Changes to a minibinder against a helix-turn-helix regulator

The target was a helix-turn-helix transcriptional regulator from Phaeodactylibacter sp.

Target sequence: MAMYISKNINFLRKGLGFTQGDVAEKIGKTIATVSDYEKGRSLPPLDITVKLCNLFGVTLDELVSRDLAREGYSPQQPLPKEHTDKGNPELLNRLLVQKLEEVAEELKENYPEAYRKLKLEELIRKGK

Starting binder: SPPEPELSAEELRRFKRRFRRIMREYSDIFERHFGARPSKHDERMMEAIMRALDEELKELEAQ

Structure prediction before any mutation:
Amino acid sequence: MAMYISKNINFLRKGLGFTQGDVAEKIGKTIATVSDYEKGRSLPPLDITVKLCNLFGVTLDELVSRDLAREGYSPQQPLPKEHTDKGNPELLNRLLVQKLEEVAEELKENYPEAYRKLKLEELIRKGK
Amino acid sequence: SPPEPELSAEELRRFKRRFRRIMREYSDIFERHFGARPSKHDERMMEAIMRALDEELKELEAQ
Repeated sequence: MAMYISKNINFLRKGLGFTQGDVAEKIGKTIATVSDYEKGRSLPPLDITVKLCNLFGVTLDELVSRDLAREGYSPQQPLPKEHTDKGNPELLNRLLVQKLEEVAEELKENYPEAYRKLKLEELIRKGK
Repeated sequence: SPPEPELSAEELRRFKRRFRRIMREYSDIFERHFGARPSKHDERMMEAIMRALDEELKELEAQ
């Protein structure tokens, strides 16, 4: 499954006229951290992703799963501020799995026999 | 040939804390936005991972 979160954060921020500093302040992070998210150097944690959805007025599915720039999404017409999308549980499962795999990969690289013994690859399963 | 790195109990505890933090953050966000616990599939996966880590930790500490 392709994820567009880094590209969409950059696209929506610029389209709404926010600086990286504006976004950093709203989500409680540094400008450097926001820059890393936009460049795909790191993924935002799940709670930060939800804050970004609220800030940009988009659903979690829109932020993560759709290429909003290619679709011609209009960021100058924000969604109602009271409305928050509950998101797609399968997308949250995908993000959970991705985060678990990052830790598991570090274990695999540094301790390959322990990684095989723990069978983490078999245990970390994408949702149905 | 170089010796293979061995996972210590201390290192395993560090990995376990990282897994637990991820799982806790996921569950908190899921509850906040859906008003429900994570799916049974996700809960079983998280529990299985923690059980495997705990079992290995017990083996390492019993040596």

All structures and binding effects described here were predicted by a model, and none was measured in an experiment.

Step 1. With P to I at position 38 and M to K at position 46, predicted binding worsened greatly against the starting binder, which remained the reference. Binder M46, in helix 2, had rested on target L96, while the loop residue P38 had no lasting partner. The variant could not be placed reliably. A charge beside a leucine was a plausible cause, though losing the proline may also have altered the loop.

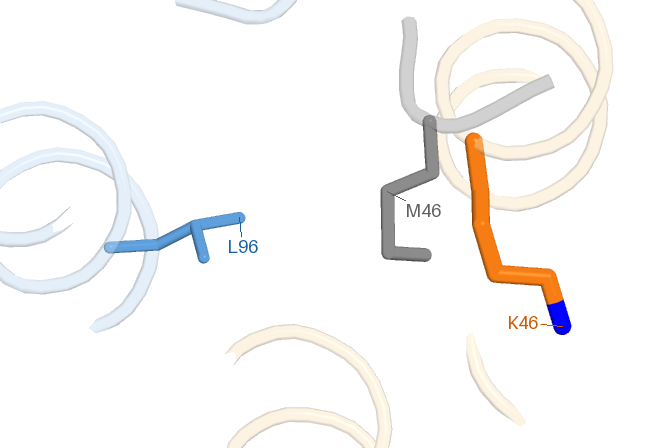
M to K at binder position 46 near target L96, with the old side chain gray, the new one orange and the target residue blue. In every panel, a dashed line is a polar contact in that particular model; some don't hold up in repeat predictions, and the text doesn't count them.

Step 2. The binder bearing A to V at position 48 was predicted to fall far short of the reference. This helix 2 alanine had only grazed target L123, yet with valine the model found no dependable arrangement of the complex. So faint a contact did not explain so large a loss.

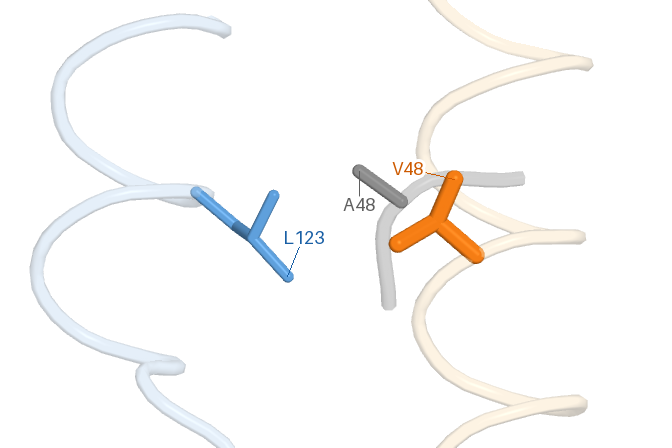
A to V at binder position 48, beside target L123.

Step 3. For the variant with H to K at position 41, the computed strength of binding grew, and it became the reference. The histidine had brushed target K126 and G127. The lysine lay against G127 and hydrogen-bonded to the backbone of target K128, probably because its long, flexible side chain could reach the end of that chain. Binder E11 also gained contact with target Y111, and binder M45 with target L100.

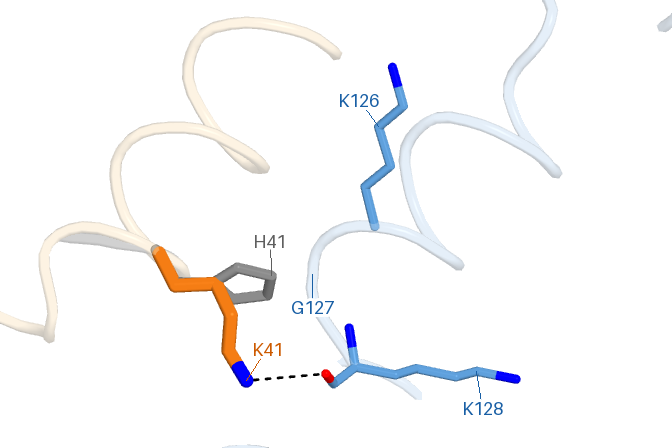
H to K at binder position 41 near target K126, G127 and K128, with the old binder overlaid on the new pose.

Step 4. With M to S at position 23 and L to I at position 53, modelled binding weakened, and neither change was kept. Binder M23 had leaned on target L100, whereas serine made no consistent contact. Binder L53 had sat against target L118, which isoleucine scarcely reached. Each change thinned a hydrophobic contact, so either could have contributed.

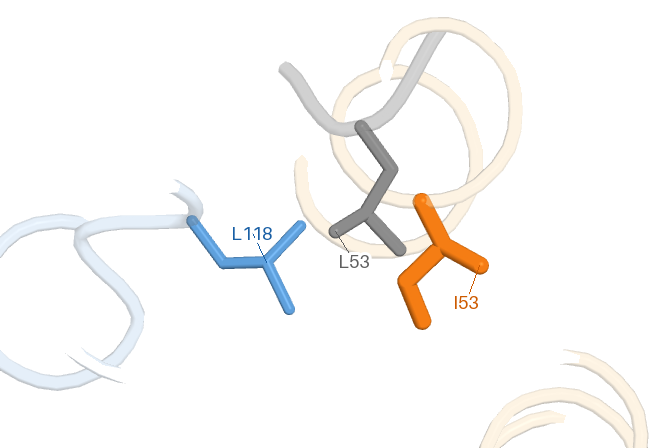
L to I at binder position 53, beside target L118.

Step 5. The binder bearing F to L at position 19 and K to E at position 41 underperformed the reference in the prediction. Binder F19 had spanned target L100, V103, A104 and L120, and the smaller leucine kept only V103. Glutamate lost the lysine's hold on target G127 and K128, consistent with its inability to donate a hydrogen bond. Binder F15 also traded target E106 and Y111 for L120. The cost could not be assigned to either change alone.

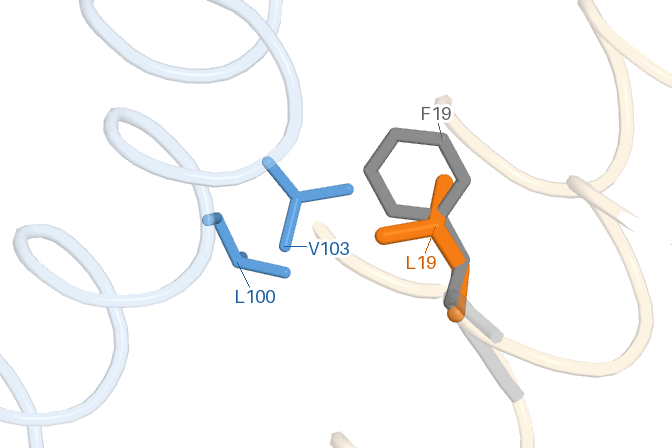
F to L at binder position 19 near target L100 and V103, with the old binder overlaid on the new pose.

Step 6. For the variant with F to R at position 19 and E to M at position 56, expected binding strength shrank sharply. No trustworthy complex emerged. Arginine would have brought a charge into the hydrophobic patch around target L100 and V103, while methionine could not replace the salt bridge from binder E56 to target K117. Both were credible causes.

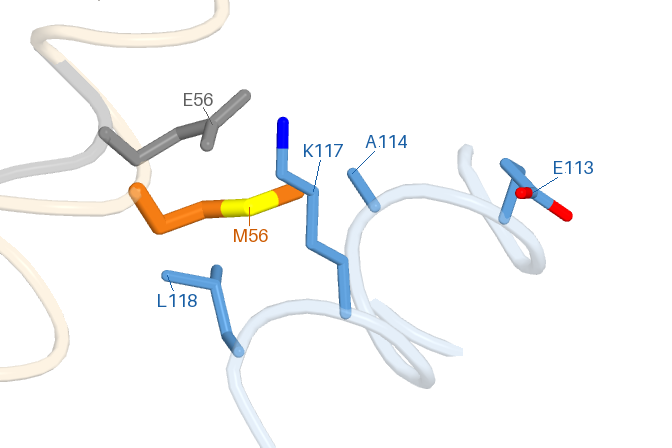
E to M at binder position 56 near target K117 and L118, with the variant overlaid on the earlier pose.

Step 7. With I to E at position 49, predicted binding worsened severely. Binder I49, in helix 2, had nestled against target L120 and L123, and the variant had no reliable placement. The likely reason was the cost of taking a carboxylate out of water and setting it between leucines that offered no polar partner.

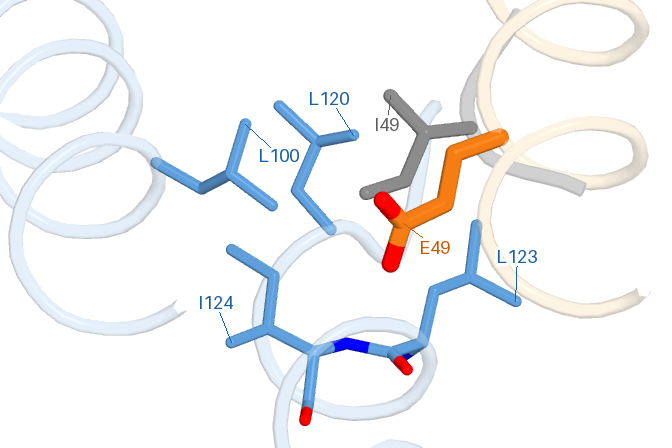
I to E at binder position 49 near target L120 and L123, with the variant overlaid on the earlier pose.

Step 8. The binder bearing A to I at position 48 was computed to underperform the reference. In this reference the alanine already rested on target L123, and isoleucine met the same residue. The extra hydrophobic bulk found no new partner, but the contacts did not show why it did harm.

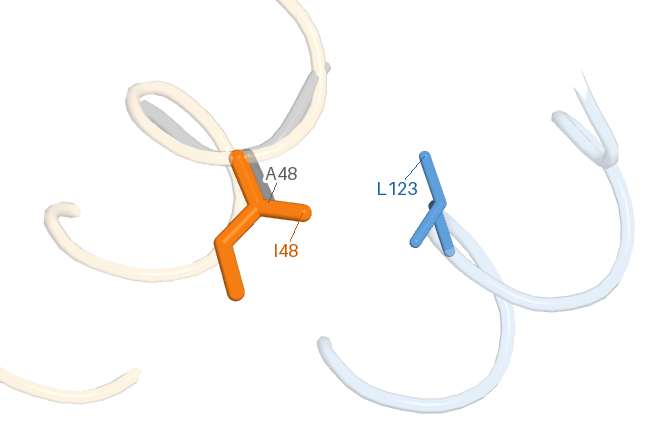
A to I at binder position 48 near target L123, with the old binder overlaid on the new pose.

Step 9. For the variant with I to L at position 22 and I to W at position 29, modelled binding strength fell steeply. In helix 1, binder I22 had lain against target K99 and L100, and binder I29 against target L92. The model could not settle on a bound arrangement. Since both replacements were hydrophobic, a mismatch of shape or size at one or both sites seemed likely.

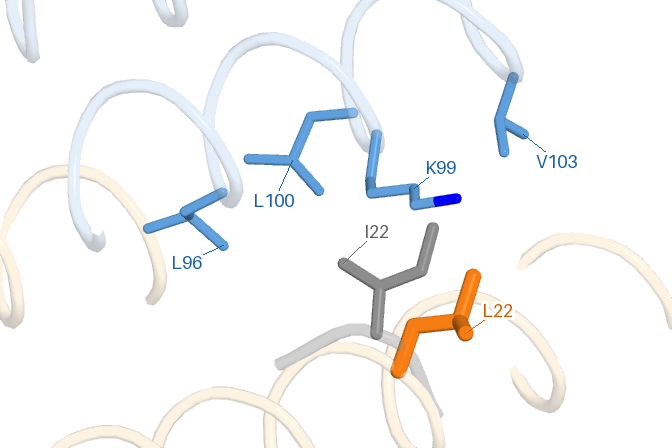
I to L at binder position 22 near target K99 and L100, with the variant overlaid on the earlier pose.

Step 10. With F to M at position 30 and D to T at position 42, predicted binding improved, and both changes joined K41 in the reference. Binder F30 had contacted target L92, and methionine reached target P89 as well. Threonine kept the aspartate's hydrogen bond to target N93 but gave up its contact with target L96. A more adaptable side chain at 30 or an uncharged one at 42 may have helped, but neither was tested alone.

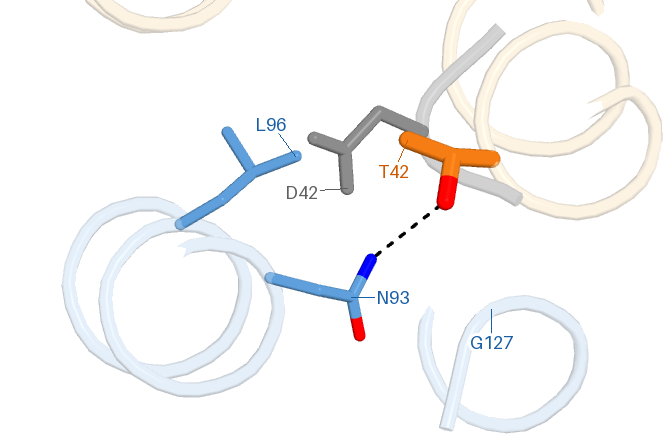
D to T at binder position 42, with target N93, L96 and G127.

Step 11. The binder bearing M to F at position 30 and I to K at position 49 trailed the reference by a wide margin in the model. Its position on the target was uncertain. Phenylalanine at 30 had been tolerated in earlier references, so suspicion fell mainly on the lysine facing target L120 and L123. Together with step 7, this suggested that the site disfavored charge of either sign.

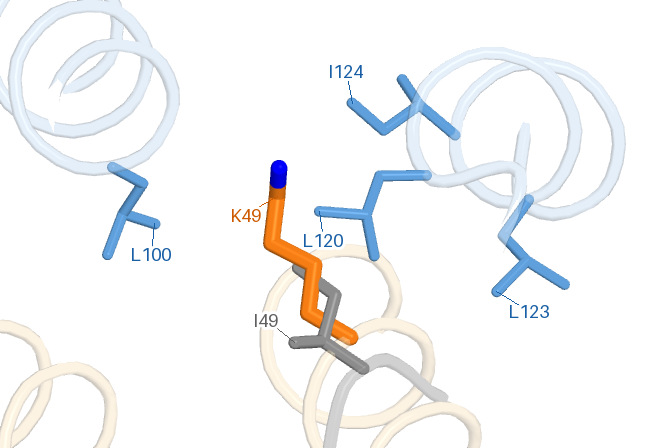
I to K at binder position 49, with target L100, L120, L123 and I124.

Step 12. For the variant with E to D at position 4, the predicted strength of binding persisted at about the same level, and E4 was retained. In the binder's opening loop, aspartate added a contact with target P112 but, like glutamate, sat near the negative charge of target E113. Shortening the side chain presumably left any repulsion in place.

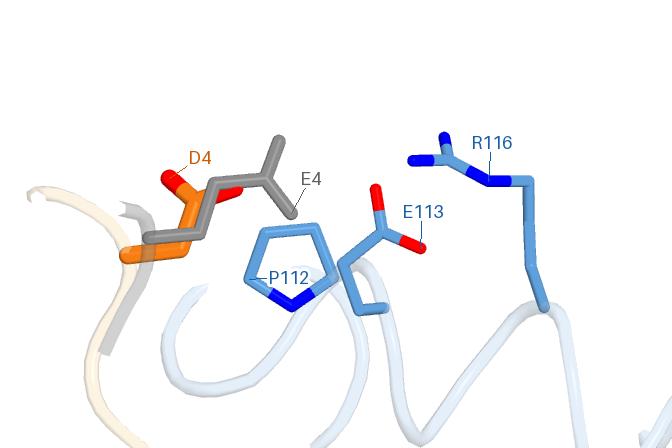
E to D at binder position 4, with target P112, E113 and R116.

Step 13. With I to D at position 22, computed binding worsened greatly. Aspartate formed a salt bridge with target K99 in place of the isoleucine's packing against K99 and L100. The binder shifted, separating its P5 from target Y111 and its L7 from target L107, while its M23 and P38 met target L96. The new charge pair apparently could not repay the lost hydrophobic fit.

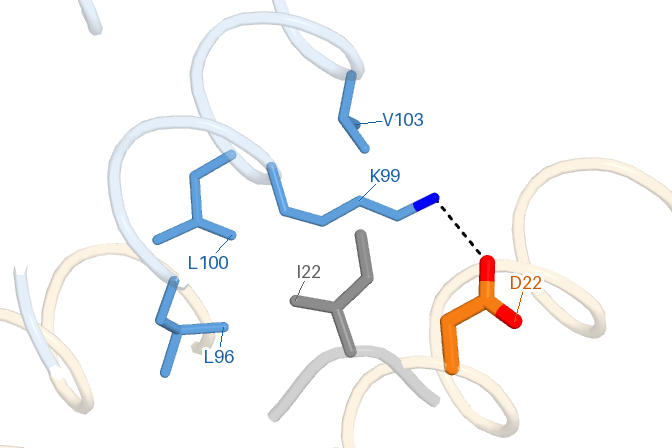
I to D at binder position 22, with target L96, K99, L100 and V103.

Step 14. The binder bearing E to F at position 4 and F to W at position 34 was predicted to underperform the reference. Binder F4 rested on target P112 and removed the like charge near E113. Binder F34 had covered target K86 through P89 and L92. Tryptophan kept only N88 and P89 of these, adding target V50 and D85. Despite a new salt bridge from binder R32 to target D47, binder F19 lost target L120, and binder M45 lost target L96 and L100. Those central losses may have outweighed the gains.

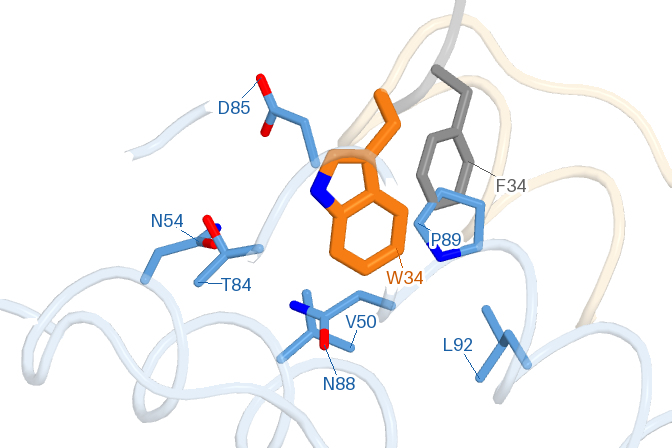
F to W at binder position 34, with target V50, D85, N88, P89 and L92.

Step 15. For the variant with Y to R at position 26 and E to A at position 56, modelled binding strength shrank drastically. Binder Y26 had lain across target L92 and L96. Arginine kept L96 but left L92 and brought its positive charge close to target K99. Alanine lost the salt bridge to target K117 and hardly reached L118. Repulsion, reduced packing and the missing charge pair could all have played a part.

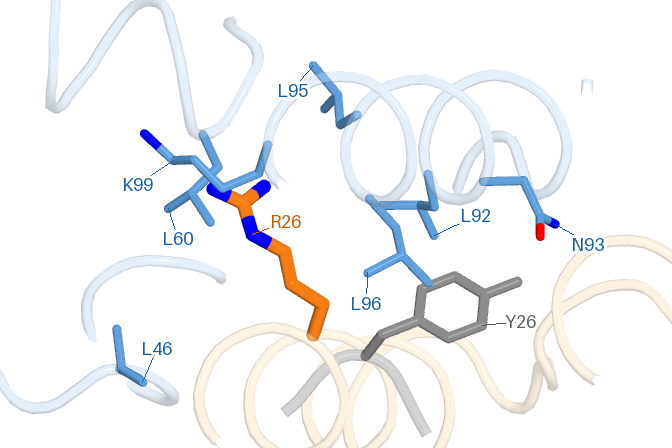
Y to R at binder position 26, with target L92, L96 and K99.

Step 16. With E to S at position 6 and H to V at position 33, expected binding held roughly steady, and the reference was unchanged. Both residues at binder position 6 merely skimmed target Y111. Binder H33 had grazed target V50, whereas valine contacted target K86. These positions seemed too peripheral for the changes to matter much.

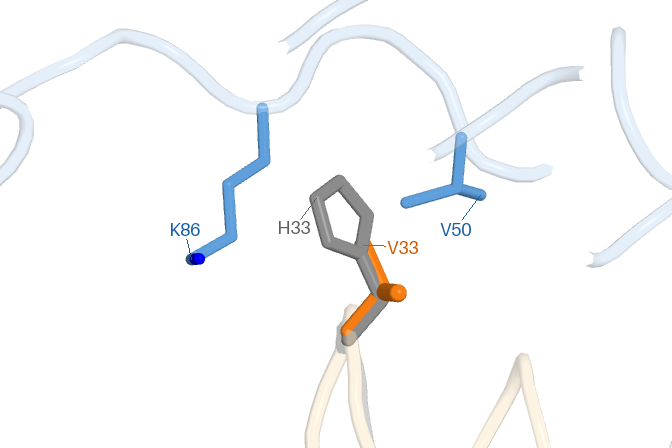
H to V at binder position 33, with target V50 and K86.

Step 17. The binder bearing I to T at position 49 and L to N at position 53 fell below the reference in predicted binding. Close contacts from binder I49 to target L120 and L123, and from binder L53 to target L118, became glancing ones. Binder K41 also came away from target G127. The polar replacements probably covered these leucines too poorly, even without carrying a charge.

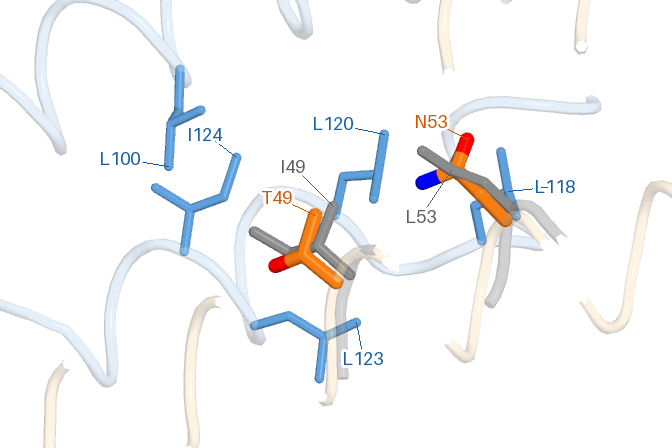
I to T at binder position 49 and L to N at position 53, with target L118, L120, L123 and I124.

Step 18. For the variant with M to I at position 45, the computed strength of binding declined, and methionine stayed. Binder M45 had bridged target L96, L100, I124 and G127, whereas isoleucine met only K126 and G127. Binder K41 also lost its contact with target G127 and its hydrogen bond to K128. The shorter, branched side chain seemingly lacked the reach this site needed.

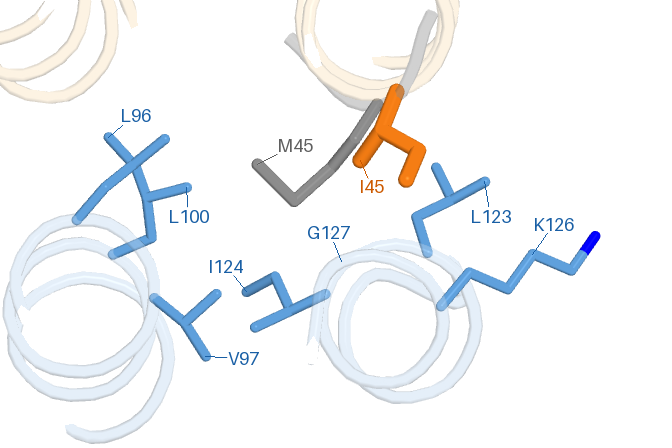
M to I at binder position 45, with target L96, L100, I124, K126 and G127.

The best design was the reference from step 10, carrying F to M at position 30, H to K at position 41 and D to T at position 42. It was predicted to bind far better than the starting binder, and its interface was modelled with confidence.

Final binder: SPPEPELSAEELRRFKRRFRRIMREYSDIMERHFGARPSKKTERMMEAIMRALDEELKELEAQ

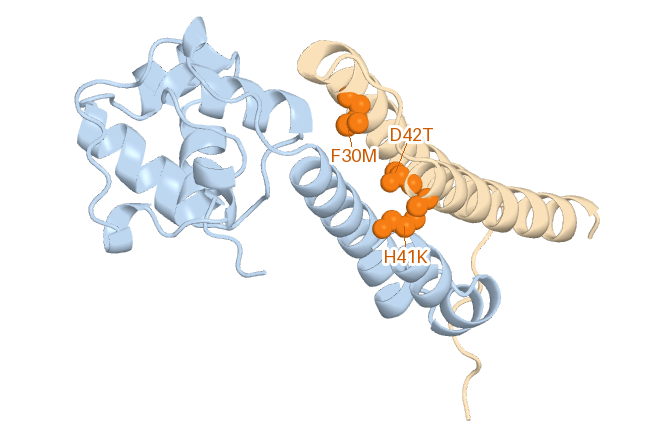
The final complex, with the target pale blue, the binder pale orange and the side chains that differ from the start as orange spheres.

Overall, the predictions favored closely fitted hydrophobic side chains over the target's leucine-rich helices. On binder helix 1, that meant phenylalanine at 19 against target L100, V103, A104 and L120, isoleucine at 22 and methionine at 23 by target L100, and Y26, I29, M30 and F34 around target L92. On helix 2, it meant a long methionine at 45, a small alanine at 48, isoleucine at 49 against target L120 and L123, and leucine at 53 against target L118. The evidence was most direct at 22, 45, 48 and 49, which were each changed alone.

Around that core, the predictions favored lysine at 41 reaching the backbone of target K128. Paired changes also pointed, less firmly, to threonine at 42 bonding to target N93 and glutamate at 56 pairing with target K117. Binder positions 4, 6 and 33 allowed some variation. The predictions disfavored charged or small polar residues in the hydrophobic core, even where a salt bridge formed, and often penalized swaps of one hydrophobic shape for another.